# Tuning a minibinder against a pyridoxamine 5'-phosphate oxidase-like protein

Target sequence: MGIAPLSIPVEPHDIGQQLHDRPFSYLITVCDGRSHVVALVPEVDGAVLRFVSTGKTSRRDVEANPFVTVVWPPSETSEYSLIADGRATVNGEGLSIVVGRAVLHRPA

Starting binder: QEDLAALFIAYLELFYNSNDPTRARHARAIAEVLRYRLTAASKDEVRAEAKRRGYTDEQIDEALRQISFDPN

Predicted complex (target, then binder):
Amino acid sequence: MGIAPLSIPVEPHDIGQQLHDRPFSYLITVCDGRSHVVALVPEVDGAVLRFVSTGKTSRRDVEANPFVTVVWPPSETSEYSLIADGRATVNGEGLSIVVGRAVLHRPA
Amino acid sequence: QEDLAALFIAYLELFYNSNDPTRARHARAIAEVLRYRLTAASKDEVRAEAKRRGYTDEQIDEALRQISFDPN
């Protein structure tokens, strides 16, 4: 491993550029000291991530706590995870997330 | 509510109570976030919460080693 950085900031509007080789994400929601994780594929529109459908637990968590994290794990071509933090709202059977911060991160 | 402590508790629950492959992948996703977010100060905060939940220092230390997070 050369001098590659541990963390590379990603502008929220550029998230889509990082997804070429990342077929799915994990949506992480938190409520009352408990978290819920589900594997889903969002639609990406600039800095907005849209999950057309999620389970009831994800939506209930967001209603109580709108701050969520989306993680795209490392791929065969990149050792970096892509981690996006945002504020979600319930939209029909799914969620819309306005991303406030994103980063590519790898273990040391 | 501080989400970082909740993520760490979720990791501990998966780490110590899961033998299911789906839950193992979820634990890895949480670990990716924790690796990025934990600092020396926040490690103290999540330890305090884990101890309130009944985890021992030994259990917490082992989970932190698996996360492999060292603040610089």

The target is a putative pyridoxamine 5'-phosphate oxidase domain-containing protein from Actinomycetota. The site is a surface of beta strands and adjoining loops, with hydrophobic side chains such as Tyr26, Val37, Ile83 and Val103 alongside polar ones such as Ser81, Asp85 and His105. The 72-residue binder starts out meeting it mainly through helix 2.

All structures and affinity changes here come from a prediction model, and none is measured. Each mutant is compared with the parent sequence, meaning the best design up to that point.

## 1. Arginine 25 to lysine

Changing arginine 25 to lysine lowers predicted affinity. The binder's Arg25, in helix 2, only grazes target Tyr26, and the mutant cannot be placed reliably. Lysine keeps the charge but lacks the flat guanidinium group that can lie against a ring, though so faint a contact is a thin explanation.

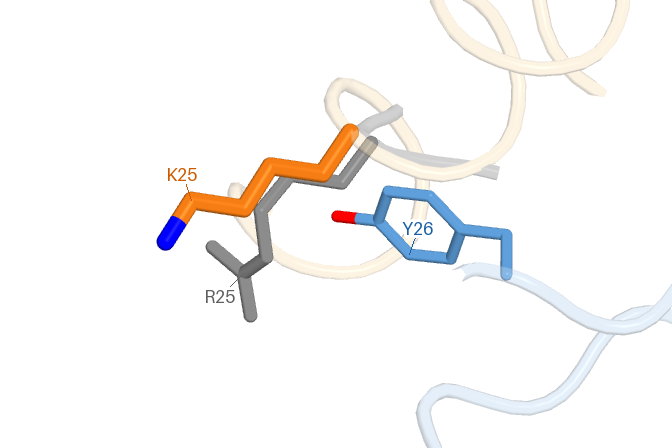
Arginine 25 to lysine near target Tyr26, with the old side chain gray, the new one orange and the target blue. In every panel, a dashed line is a polar contact in that particular model; the text goes by what most predictions agree on, which may be fewer bonds.

## 2. Glutamate 32 to aspartate

With glutamate 32 shortened to aspartate, predicted affinity is higher. Both acids hydrogen-bond from helix 2 to target Ser81, and the binder's Asp70 now also rests against target Pro107. The shorter side chain may make that bond with less crowding. Asp32 joins the parent sequence.

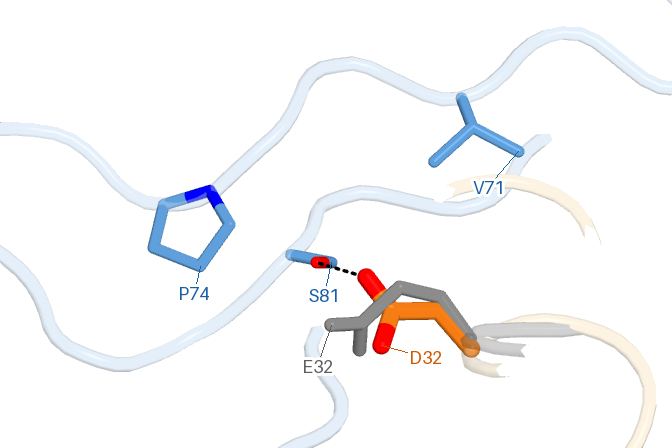
Glutamate 32 to aspartate, with target Val71, Pro74 and Ser81.

## 3. Tyrosine 36 to glutamine

Replacing tyrosine 36 with glutamine gives much lower predicted affinity. Glutamine reaches from helix 2 to the same target residues, Ile83, Val103 and His105, but a flexible amide probably covers this largely hydrophobic patch less well than a ring. Elsewhere, the binder's Asp3 loses its hydrogen bond to target Asn65.

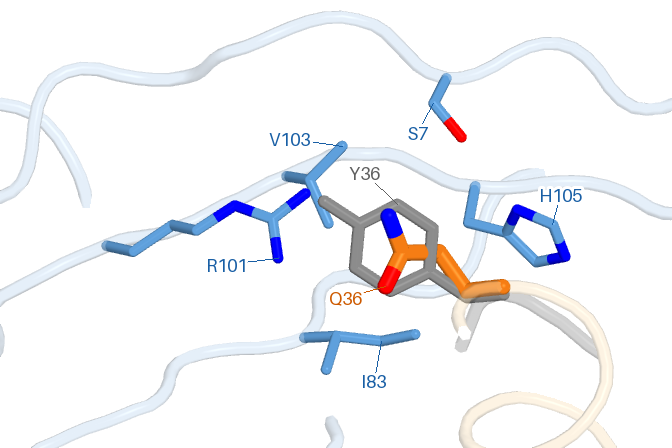
Tyrosine 36 to glutamine, with target Ser7, Ile83, Arg101, Val103 and His105.

## 4. Threonine 39 to serine, glutamine 66 to glutamate

Mutating threonine 39 to serine and glutamine 66 to glutamate raises predicted affinity. Neither position, in a loop and helix 4 respectively, touches the target consistently before or after, and the binder's Asp70 loses its close fit with target Pro107. The contacts do not explain the gain. Both mutations carry forward.

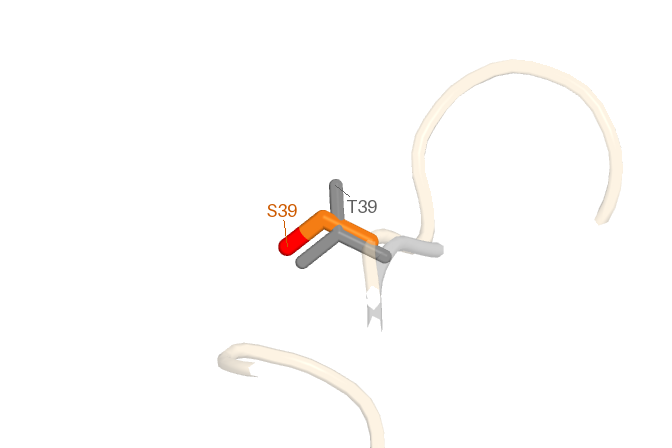
Threonine 39 to serine, with no target residue near enough to draw.

## 5. Aspartate 32 to glutamate

Taking aspartate 32 back to glutamate makes predicted affinity far lower. Asp32 sits against target Ser81 and hydrogen-bonds to it, whereas the mutant has no dependable binding mode. This agrees with mutant 2 in favoring the shorter acid. The starting binder does dock with Glu32, however, so the size of the penalty seems to depend on the surrounding sequence.

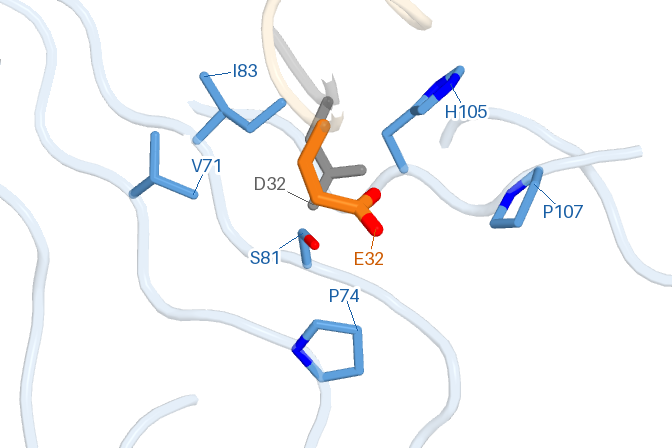
Aspartate 32 to glutamate, with target Val71, Pro74, Ser81, Ile83, His105 and Pro107.

## 6. Histidine 26 to leucine, arginine 28 to valine

Histidine 26 to leucine, together with arginine 28 to valine, lowers predicted affinity sharply. In the parent's helix 2, His26 lies against target Tyr26 and Val37, while Arg28 just brushes target Pro107. The mutant's placement is uncertain. Losing the histidine contacts could matter, as could valine's weak helix propensity, and the pair cannot separate these effects.

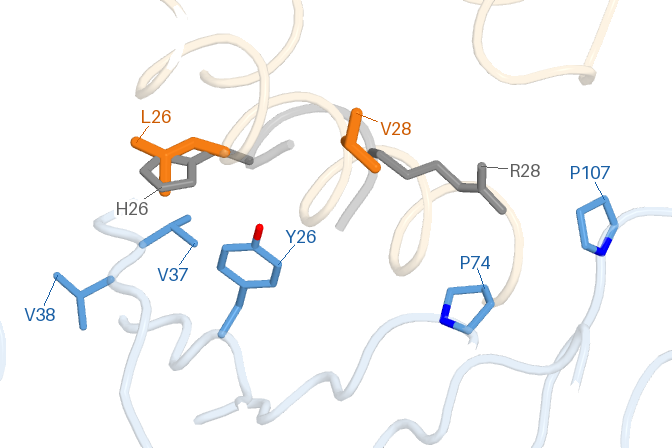
Histidine 26 to leucine and arginine 28 to valine, with target Tyr26, Val37, Val38, Pro74 and Pro107.

## 7. Arginine 25 to phenylalanine, arginine 35 to lysine

When arginine 25 becomes phenylalanine and arginine 35 becomes lysine, predicted affinity is much lower. The parent's Arg25 skims target Tyr26, and its Arg35, further along helix 2, rests on target His105 and Pro107. No convincing complex emerges for the mutant. Arg35 has more contact to lose, but either mutation could be responsible.

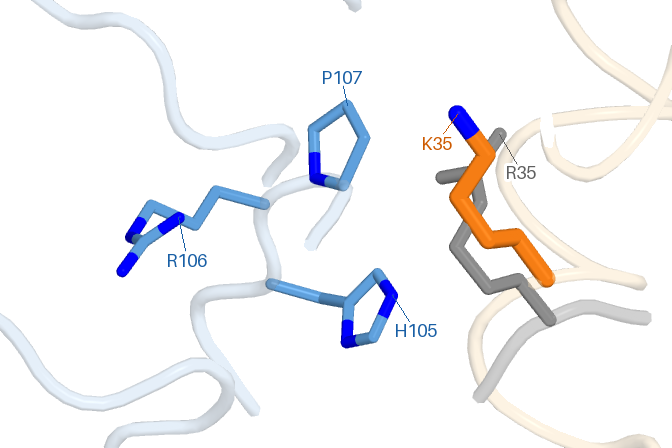
Arginine 35 to lysine, with target His105, Arg106 and Pro107.

## 8. Arginine 35 to leucine

Arginine 35 to leucine, on its own, leaves predicted affinity far lower. The arginine's fit against target His105 and Pro107 gives way to a complex too uncertain to read. Leucine is shorter and cannot donate side-chain hydrogen bonds, which suggests that this spot needs more than hydrophobic bulk.

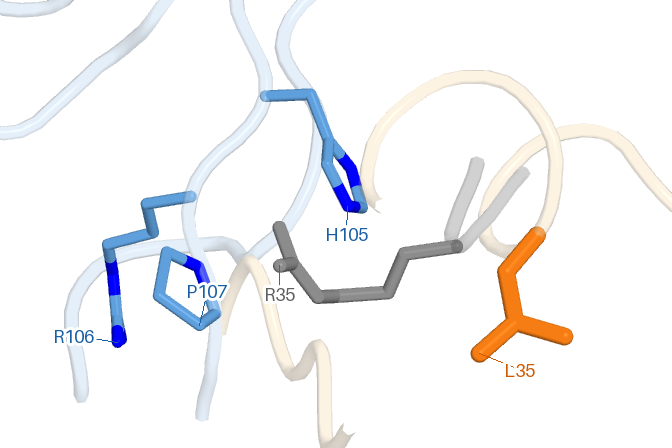
Arginine 35 to leucine, laid onto the parent's pose, with target His105, Arg106 and Pro107.

## 9. Arginine 37 to valine

Swapping arginine 37 for valine causes a large fall in predicted affinity. From helix 2, Arg37 forms a salt bridge with target Asp85, despite the like charge of target Arg101 nearby. Valine cannot make that bridge, a likely reason the mutant finds no well-defined position.

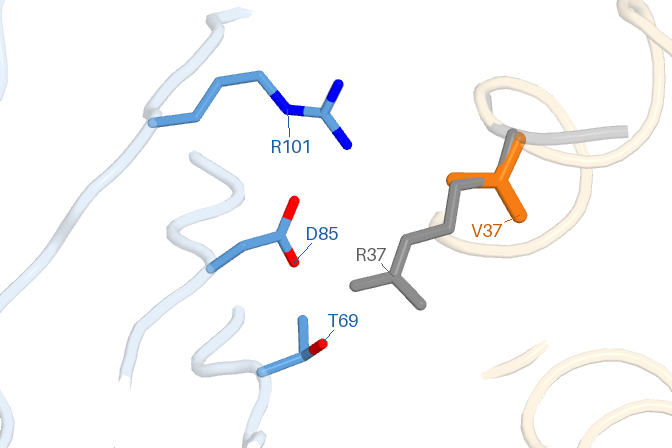
Arginine 37 to valine, laid onto the parent's pose, with target Thr69, Asp85 and Arg101.

## 10. Leucine 7 to methionine, arginine 28 to methionine

For leucine 7 to methionine plus arginine 28 to methionine, predicted affinity is much lower. Leu7, in helix 1, makes only glancing contact with target Ile28, Val30 and Ser35, as Arg28 does with target Pro107. These light contacts hardly explain why the mutant fails to dock confidently. Mutant 6 also replaces Arg28, which casts suspicion on that change without isolating it.

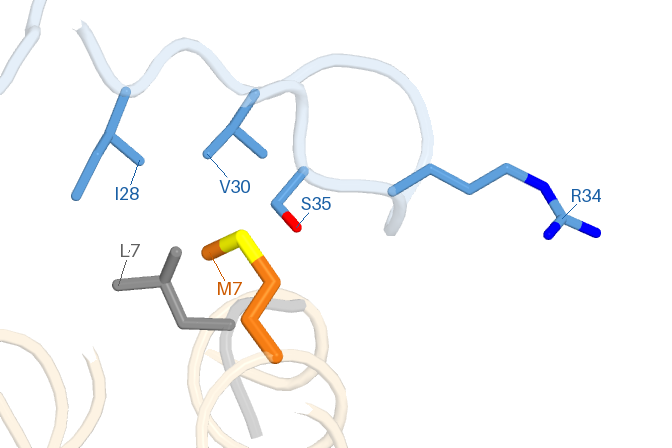
Leucine 7 to methionine, with target Ile28, Val30, Arg34 and Ser35.

## 11. Phenylalanine 69 to isoleucine

Changing phenylalanine 69 to isoleucine leaves predicted affinity about the same. The helix 4 ring only grazes target Ala108, and isoleucine makes no lasting contact. The binder's Val33 also slips off target Thr69, apparently at little cost. The parent sequence keeps Phe69.

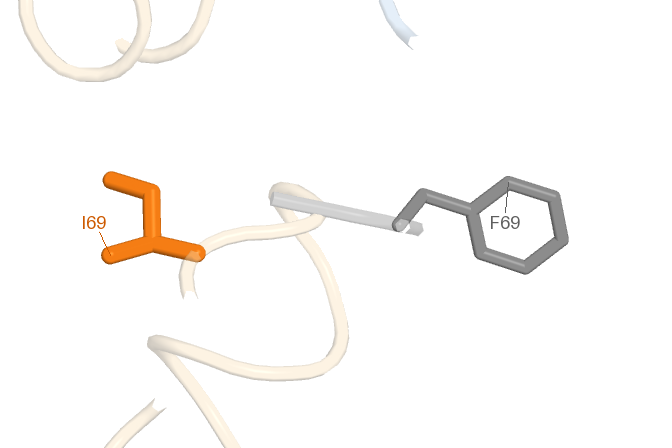
Phenylalanine 69 to isoleucine, with the old binder laid onto the new pose and no target residue near enough to draw.

## 12. Arginine 37 to lysine, aspartate 70 to histidine

Combining arginine 37 to lysine with aspartate 70 to histidine gives higher predicted affinity. Lysine preserves the salt bridge to target Asp85 and remains close to target Arg101. Binder loop position 70 trades a light touch on target Ala108 for one on Pro107. Set beside mutant 9, this suggests that positive charge is what position 37 needs, though the source of the gain is unclear. Both mutations enter the parent sequence.

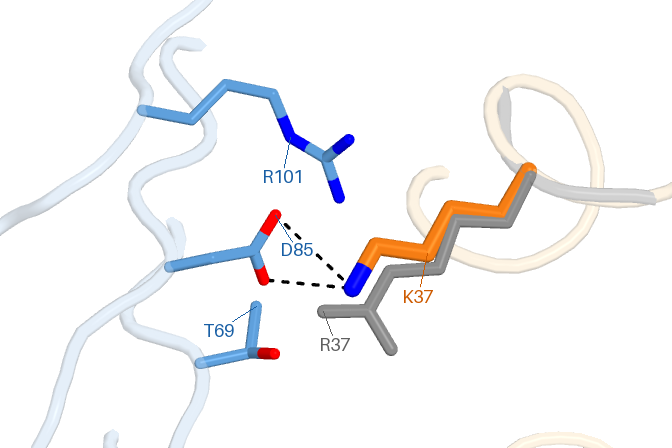
Arginine 37 to lysine, with target Thr69, Asp85 and Arg101.

## 13. Aspartate 3 to glutamate, histidine 26 to glutamate

With aspartate 3 to glutamate and histidine 26 to glutamate, predicted affinity is essentially unchanged. Glu3, in the binder's opening loop, retains the contact with target Val30 and the hydrogen bond to Asn65. The binder's Glu26 lies against target Tyr26 and Val37 as histidine does, so a ring seems dispensable there. Neither mutation is kept.

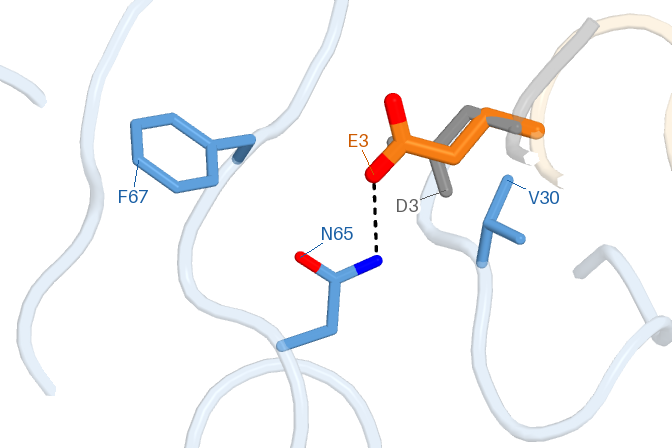
Aspartate 3 to glutamate, with target Val30, Asn65 and Phe67.

## 14. Aspartate 3 to glutamate, tyrosine 55 to tryptophan

Pairing aspartate 3 to glutamate with tyrosine 55 to tryptophan makes predicted affinity far lower. Binder residue 3 leaves target Val30 and Asn65 for Gly33, while the binder's Val33 picks up target Val71 and Ile83. Loop position 55 has no consistent target contact with either ring. Since mutant 13 tolerates Glu3, the bulkier tryptophan may be acting indirectly through the binder's fold.

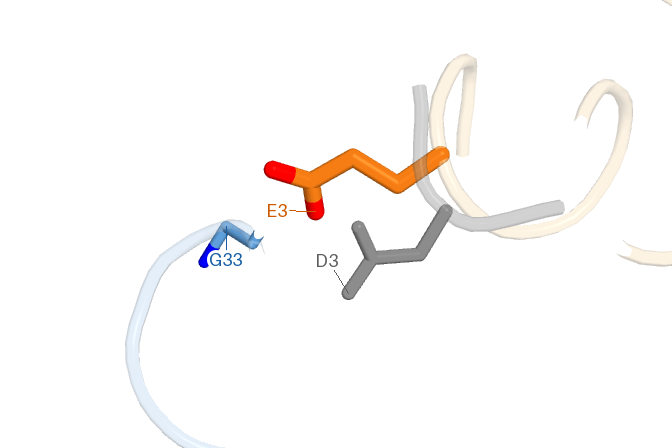
Aspartate 3 to glutamate near target Gly33, with the old binder laid onto the new pose.

## 15. Arginine 35 to leucine

In the current parent sequence, arginine 35 to leucine again yields much lower predicted affinity. This time the contacts can be read: leucine meets target His105 and Pro107 just as arginine does, and the binder's Val33 gains target Val71. Touching the same neighbors is evidently insufficient, so arginine's reach or polar tip probably matters.

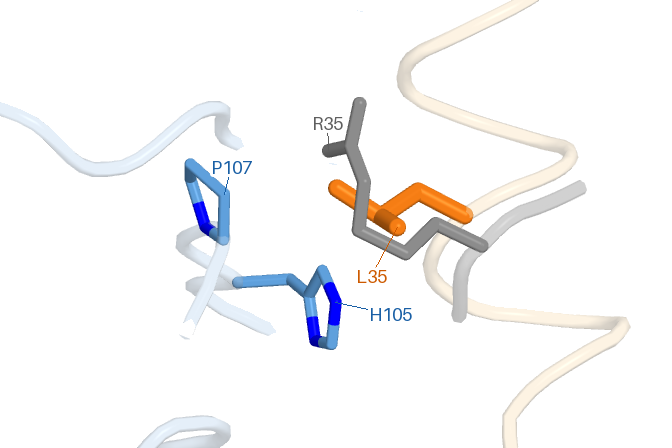
Arginine 35 to leucine, with target His105 and Pro107.

## 16. Isoleucine 30 to leucine, aspartate 32 to threonine

Isoleucine 30 to leucine with aspartate 32 to threonine brings higher predicted affinity. The binder's Leu30 keeps target Val37 and adds Ile28, while Thr32 gives up the hydrogen bond to target Ser81 and settles against Ile83. The binder's Ala6, Leu7 and Arg25 also close in on target Val30, Ile28 and Tyr26, respectively.

Snugger hydrophobic packing plausibly outweighs the lost bond, although neither helix 2 mutation can claim the credit alone. Both carry forward.

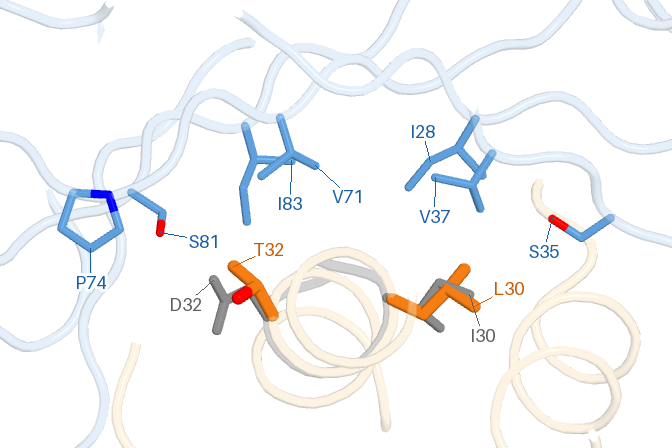
Isoleucine 30 to leucine and aspartate 32 to threonine, with target Ile28, Ser35, Val37, Val71, Pro74, Ser81 and Ile83.

## 17. Arginine 25 to phenylalanine, histidine 26 to methionine

After arginine 25 to phenylalanine and histidine 26 to methionine, predicted affinity is lower. Phe25 takes over arginine's contact with target Tyr26, but Met26 loses that ring and keeps only target Val37. Thinner coverage of the tyrosine may be the cost, as may the loss of the arginine itself.

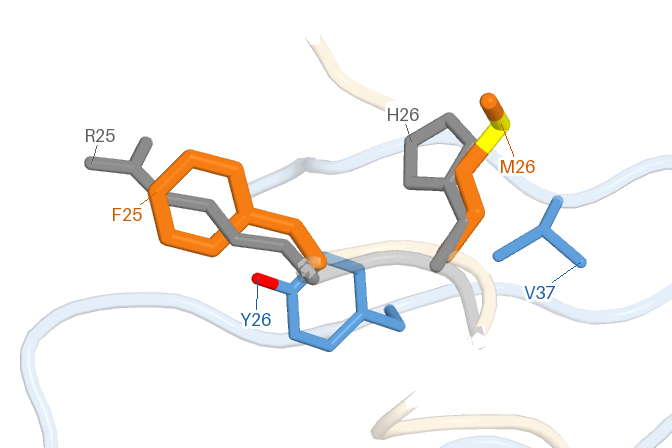
Arginine 25 to phenylalanine and histidine 26 to methionine, with target Tyr26 and Val37.

## 18. Arginine 35 to isoleucine, tyrosine 36 to isoleucine

Mutating arginine 35 to isoleucine and tyrosine 36 to isoleucine sends predicted affinity far lower. In the parent, Arg35 now hydrogen-bonds to target His105 and leans on Pro107, while Tyr36 covers target Ile83, Val103 and His105. The mutant has no trustworthy placement. Short, branched side chains probably replace neither role, consistent with the earlier single mutations at both positions.

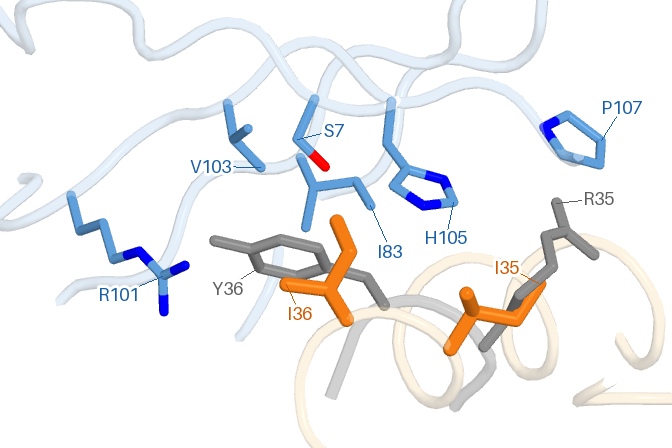
Arginine 35 to isoleucine and tyrosine 36 to isoleucine, with target Ser7, Ile83, Arg101, Val103, His105 and Pro107.

## What this target wants

The best design is mutant 16: QEDLAALFIAYLELFYNSNDPTRARHARALATVLRYKLSAASKDEVRAEAKRRGYTDEQIDEALREISFHPN

It differs from the start by Leu30, Thr32, Lys37, Ser39, Glu66 and His70. Its predicted affinity is much higher than the starting binder's, and its interface is modelled with confidence.

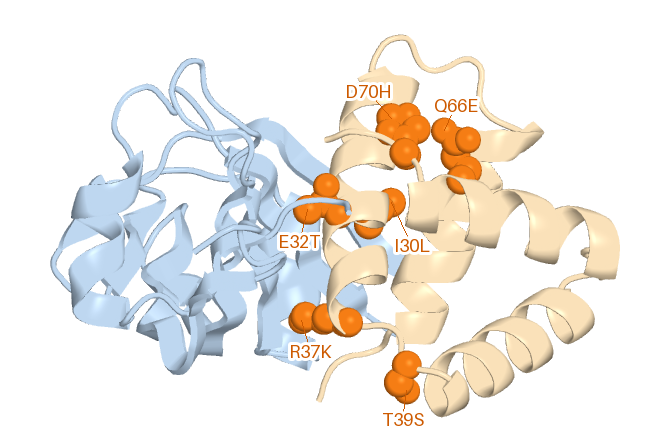
The final complex, with the target pale blue, the binder pale orange and the side chains that differ from the start as orange spheres.

The predictions favor an interface carried by helix 2, with the clearest preferences at binder positions 35 to 37. They favor arginine at 35, hydrogen-bonding to target His105 beside Pro107, and tyrosine at 36, spanning target Ile83, Val103 and His105. At 37 they favor a long, positive side chain for target Asp85, and the final lysine also hydrogen-bonds to target Thr69.

Earlier in the helix, the preferred combination is leucine at 30, against target Ile28 and Val37, with a compact threonine at 32, against target Ile83. Arginine is favored at binder position 25, beside target Tyr26, while position 26 accepts histidine or, in one double mutant, glutamate. At the edges, the binder's Asp3, Ala6 and Leu7 cover the area around target Ile28 and Val30, and its Asn72 hydrogen-bonds to the backbone of target Glu79 and His105.

The predictions argue against aliphatic replacements at binder positions 35 and 37, glutamine at 36, the longer glutamate at 32 and lysine at 25. Replacing the binder's Arg28 or Tyr55 also looks risky, though that evidence comes only from double mutants.